Researcher: The starting design is an antibody Fv against a DUF190 domain-containing protein from Cyanophyceae.

Target: MTIWKELTIYVSELDCWEHQPLHQVLLGIARKQGLTGVTVVRAISGYGKHGVFRTLNKLDPSTESSALPLLVTVIDSETAITEFFSLVKDMLKDKFVTCQSIEVLSPLVTL

Starting design: VH: QVQLVQSGAEVKKPGASVKVSCKAFGYTFTDSTIHWVRQAPGQGLEWVGWISAFTGNTNYAQKFQGRVTMTRDTSISTAYMELSRLRSDDTAVYYCARALRGRPGLDIWGQGTMVTVSS VL: DIQMTQSPSSVSASVGDRVTIACRASESIDIFLNWYQQRPGKAPQLLIYAASRLGSGVPSRFSGSGSGTDFTLTINSLQPEDFATYYCQQSWSSTSTFGGGTKLEIK

How does it sit?

Modeller: Every structure and binding outcome here is a computed prediction, not an assay result. HC and LC mark the binder's heavy and light chains, each numbered sequentially.

The Fv gathers around target residues E13 to Q24, a loop running into a helix. HC F54 lies against target W17, HC T55 and N57 hydrogen-bond to target E18, and HC H35 and W50 meet target H19. LC F32 and W92 rest on target P21. Salt bridges join LC R53 to target E13 and HC R103 to target E64.

Researcher: Would HC T55→S bind better or worse than the start?

Modeller: Worse; predicted binding drops, so the start remains the current lead. This CDR-H2 threonine touches target W17 besides bonding to E18. Serine keeps the hydroxyl but lacks the methyl, which may matter in this setting, though the candidate has no reliable pose to confirm that.

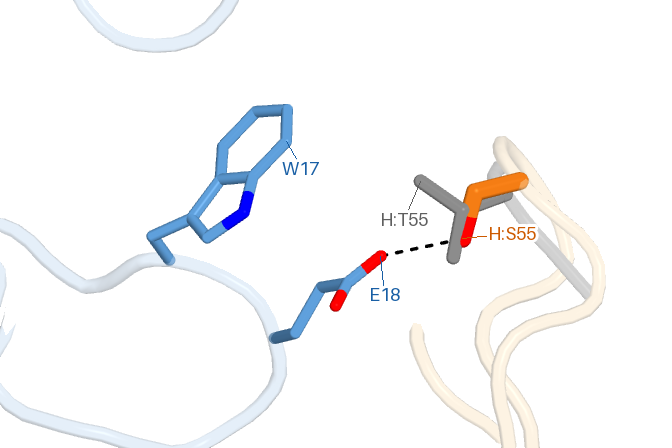
HC T55→S, with the old side chain gray, the new one orange, and target W17 and E18 blue. Each close-up shows one of several predicted models, with close polar atoms joined by dashes; the text counts only contacts that most of the models share.

Researcher: Does LC F32→R/W92→S cost us any binding?

Modeller: Yes, a loss is predicted, and the pair is set aside. LC F32 in CDR-L1 covers target P21 and H23, while LC W92 in CDR-L3 covers target P21 and Q24. Aromatic faces suit proline, so removing both plausibly weakens that patch. The new arrangement is uncertain, and neither swap can be blamed alone.

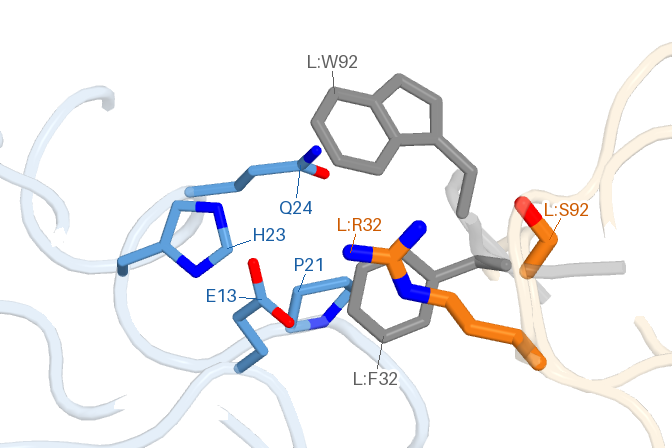
LC F32→R/W92→S beside target E13, P21, H23 and Q24.

Researcher: Does HC H35→Y/LC S91→L undermine what the current lead does well?

Modeller: Yes, it undermines predicted binding, so neither swap stays. HC H35 sits against target H19, and LC S91 grazes target H19 and P21. Both replacements are larger and might crowd the loop, but there is no dependable placement to check.

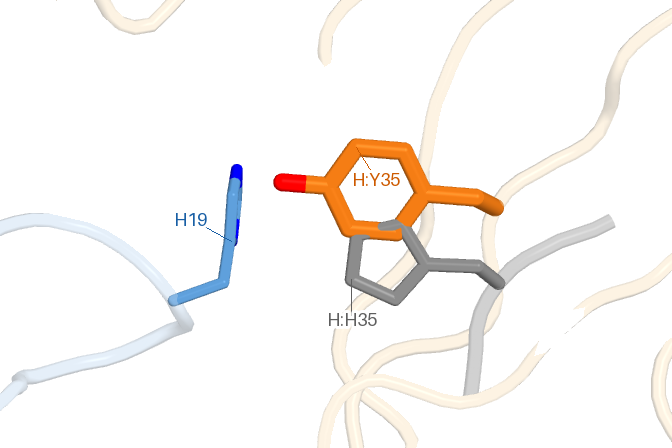
HC H35→Y beside target H19.

Researcher: What would you anticipate from LC W92→H?

Modeller: A predicted decline, so tryptophan stays. Histidine's smaller, more polar ring probably cannot replace the broad surface against target P21 and Q24, although where it settles is unclear.

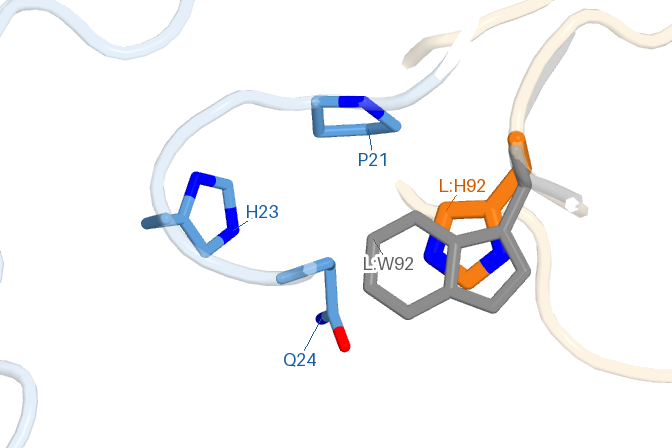
LC W92→H with target P21, H23 and Q24.

Researcher: I'm deciding whether to order LC F32→Y. Better or worse?

Modeller: Far better; predicted binding improves greatly, making this the current lead. The ring still rests on target P21 and H23 and now meets E13 too. Tyrosine also hydrogen-bonds to target H23 and the E13 backbone, so its hydroxyl likely adds polar anchoring while preserving the aromatic fit.

Elsewhere, HC T33 reaches target E18, and target L14 gains contact with LC Y49 and a backbone hydrogen bond with HC R103. LC W92 comes off target P21.

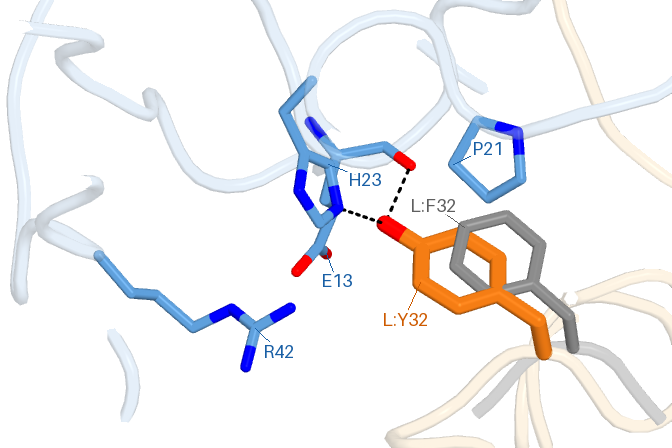
LC F32→Y among target E13, P21, H23 and R42.

Researcher: Is there a binding cost to HC R101→N/LC S96→G?

Modeller: No, it gains predicted binding, and both swaps carry forward. In CDR-H3, asparagine keeps arginine's backbone hydrogen bond with target C16 and its contact with W17. LC position 96 only brushes target H19 either way. LC S91 settles against that histidine, while LC S93 loses its backbone bond to it and HC T33 leaves target E18.

In the starting design the arginine lies near target K93, so removing a like charge may help, but the two swaps' effects cannot be separated.

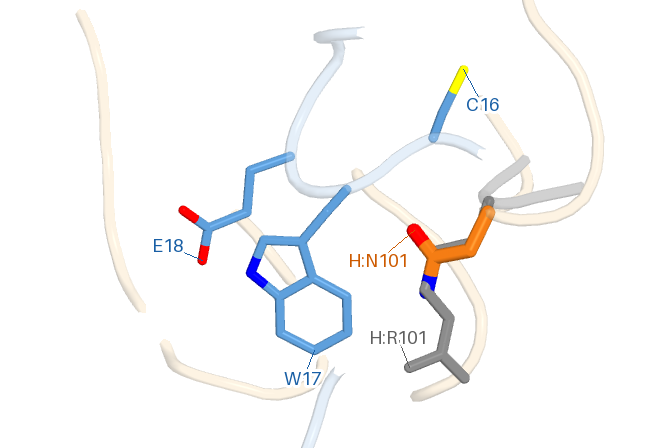
HC R101→N alongside target C16, W17 and E18.

Researcher: Does HC G102→T undercut the current lead?

Modeller: No, it builds on it, with better computed binding, and becomes the current lead. Glycine skims target L14 and D15; threonine skims target L14 and E64. These contacts don't explain the gain. Threonine's more restricted backbone might steady CDR-H3.

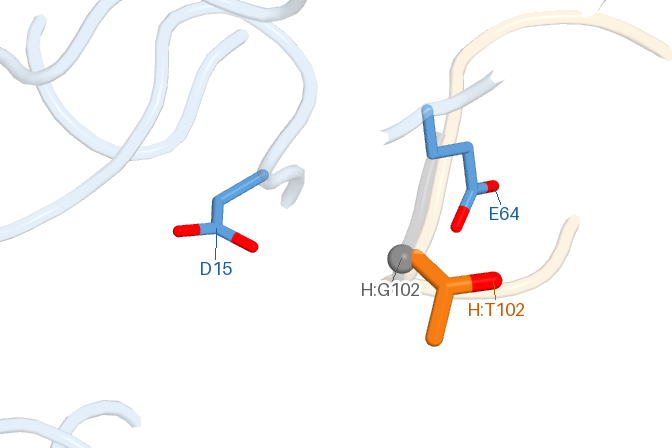
HC G102→T near target D15 and E64.

Researcher: What outcome would you expect with LC S94→P?

Modeller: Essentially no predicted change, so serine stays. Both residues lie against target Q20, suggesting this CDR-L3 contact doesn't need the hydroxyl.

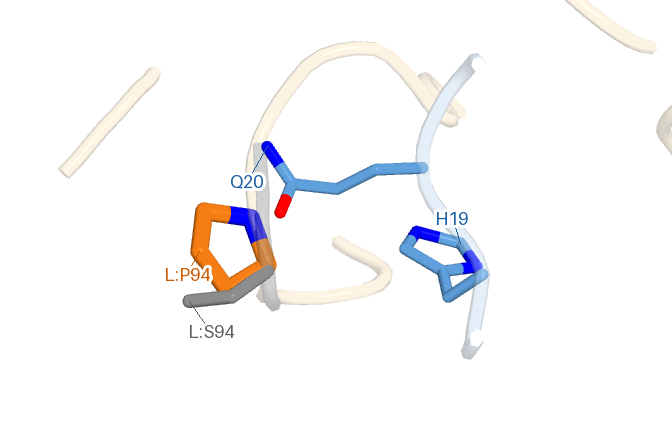
LC S94→P next to target H19 and Q20.

Researcher: Would LC S91→Y bind better or worse than the current lead?

Modeller: Worse; modelled binding falls, and the swap is dropped. In the current lead, serine only lightly touches target H19, Q20 and P21. Tyrosine presses on target C16, H19 and P21, but HC W50 loses contact with target H19, and the hydrogen bonds from HC N57 to target E18 and HC N101 to target C16 disappear. The bulky ring seems to make its contacts at the heavy chain's expense.

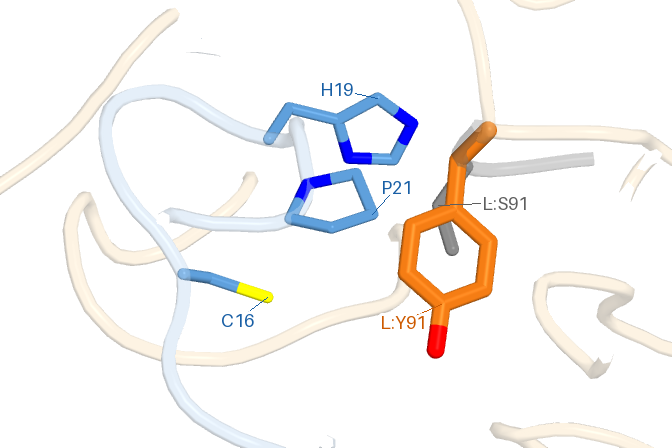
LC S91→Y with target C16, H19 and P21.

Researcher: Do we give up any binding with LC Q90→L?

Modeller: Yes, a large loss is predicted, so glutamine stays. The backbone hydrogen bond to target H19 survives, but LC W92 loses its backbone bond to target Q20. Glutamine here often supports the shape of CDR-L3 through internal hydrogen bonds that leucine's side chain cannot make. That could explain a drop so large for so little visible change.

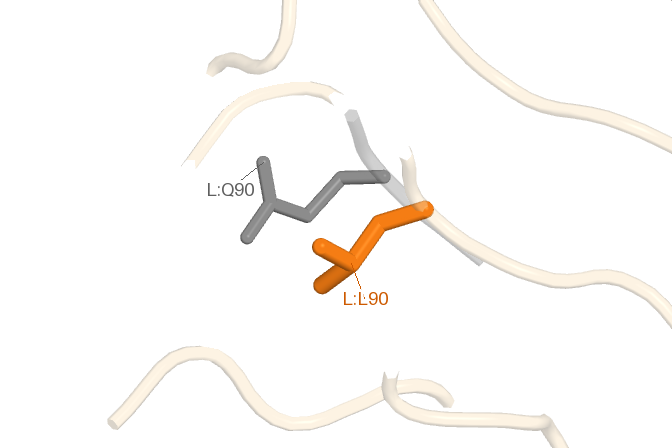
LC Q90→L, with no target residue near enough to draw.

Researcher: Does LC S52→W compromise what we have?

Modeller: No, it keeps pace in the predictions, and the current lead stands. This CDR-L2 serine scarcely reaches target P61, whereas tryptophan leans on target S66. Meanwhile HC R103 loses its salt bridge to target E64, and LC R53 its hydrogen bond to the target T63 backbone. The changes may cancel, or simply matter little.

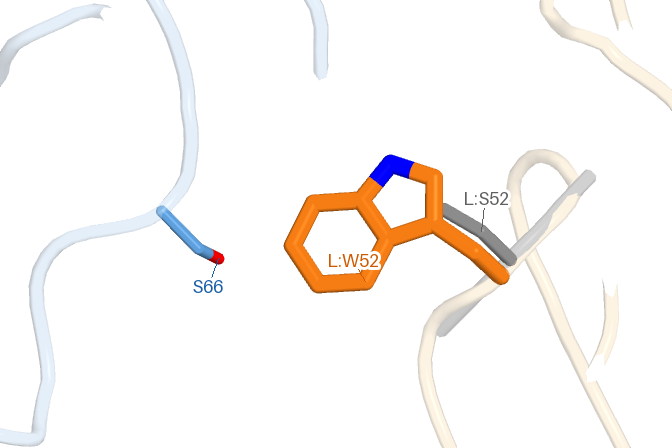
LC S52→W near target S66.

Researcher: What do you anticipate for LC S94→Q?

Modeller: Much the same computed binding, so it isn't kept. Glutamine meets target Q20 as serine and proline do, which suggests a tolerant position.

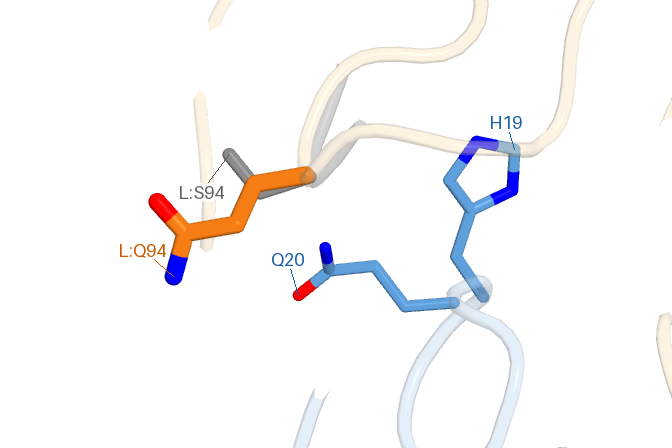
LC S94→Q beside target H19 and Q20.

Researcher: If I order HC R103→Q, should I expect better or worse binding?

Modeller: Neither; it is predicted to be about the same, and arginine stays. Glutamine gives up the salt bridge with target E64 and only grazes L14 and C16. LC R53 also loses its bond to the target T63 backbone. The bridge apparently contributes little, perhaps because water competes for those charges.

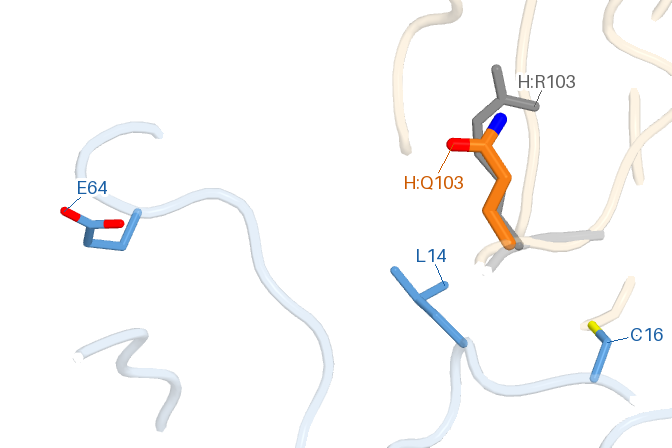
HC R103→Q with target L14, C16 and E64.

Researcher: Does HC T55→S cost anything when made on the current lead?

Modeller: No cost; predicted binding holds, though the swap isn't adopted. Both residues hydrogen-bond to target E18, while the salt bridge from HC R103 to target E64 is lost. Threonine no longer rests on target W17 in the current lead, which may be why its methyl matters less than in the starting design.

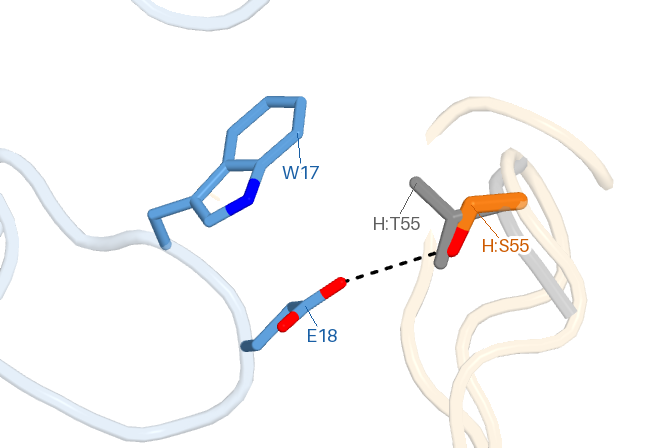
HC T55→S next to target W17 and E18.

Researcher: Does HC N101→I/R103→Y undermine the current lead?

Modeller: Yes, predicted binding falls steeply, and neither swap is kept. HC N101 lies against target C16 and W17 with a backbone bond to C16, and HC R103 pairs with target E64. The candidate cannot be placed with confidence. Since glutamine is tolerated at HC 103, losing that charge seems an insufficient explanation. Branched isoleucine, bulky tyrosine or both may distort CDR-H3.

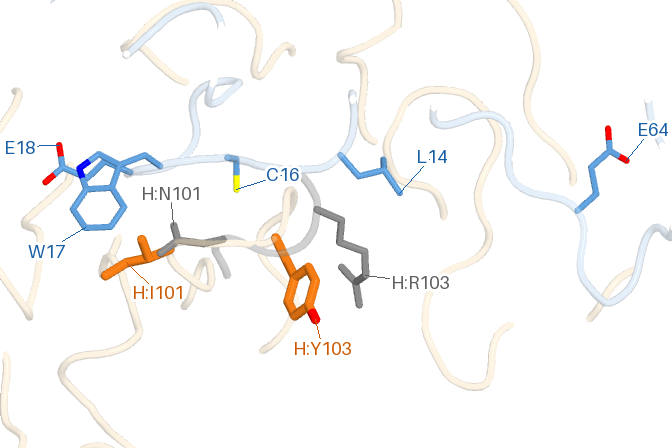
HC N101→I/R103→Y among target L14, C16, W17, E18 and E64.

Researcher: Which design comes out best overall?

Modeller: The one carrying HC R101→N/G102→T and LC F32→Y/S96→G, predicted to bind far better than the start, with a confidently modelled interface.

Final design: VH: QVQLVQSGAEVKKPGASVKVSCKAFGYTFTDSTIHWVRQAPGQGLEWVGWISAFTGNTNYAQKFQGRVTMTRDTSISTAYMELSRLRSDDTAVYYCARALNTRPGLDIWGQGTMVTVSS VL: DIQMTQSPSSVSASVGDRVTIACRASESIDIYLNWYQQRPGKAPQLLIYAASRLGSGVPSRFSGSGSGTDFTLTINSLQPEDFATYYCQQSWSSTGTFGGGTKLEIK

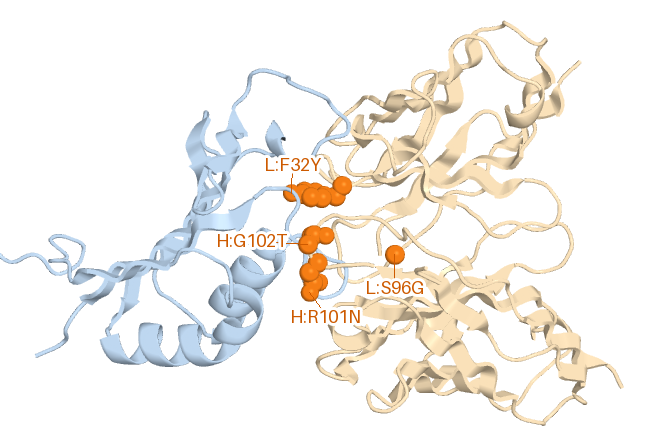
The whole final complex, with the target pale blue, the binder pale orange and side chains that differ from the start as orange spheres.

Researcher: What does this target want from a binder?

Modeller: The predictions favor aromatic surfaces and well-placed hydrogen bonds along target E13 to Q24. The clearest preference is tyrosine at LC 32, with its ring on target P21 and bonds to E13 and H23. They also favor tryptophan at LC 92, glutamine at LC 90 and a small residue at LC 91.

On the heavy chain, the best model holds target W17 to H19 with the rings of HC H35, W50 and F54, plus hydrogen-bond donors at HC 55 and 57. Threonine is favored at HC 102, as is HC N101 together with LC G96. LC 52 and 94 look tolerant, and the charge at HC 103 appears optional.

The predictions argue against stripping the light-chain aromatics, crowding target H19, putting leucine at LC 90, or placing bulky hydrophobic residues at HC 101 and 103 together.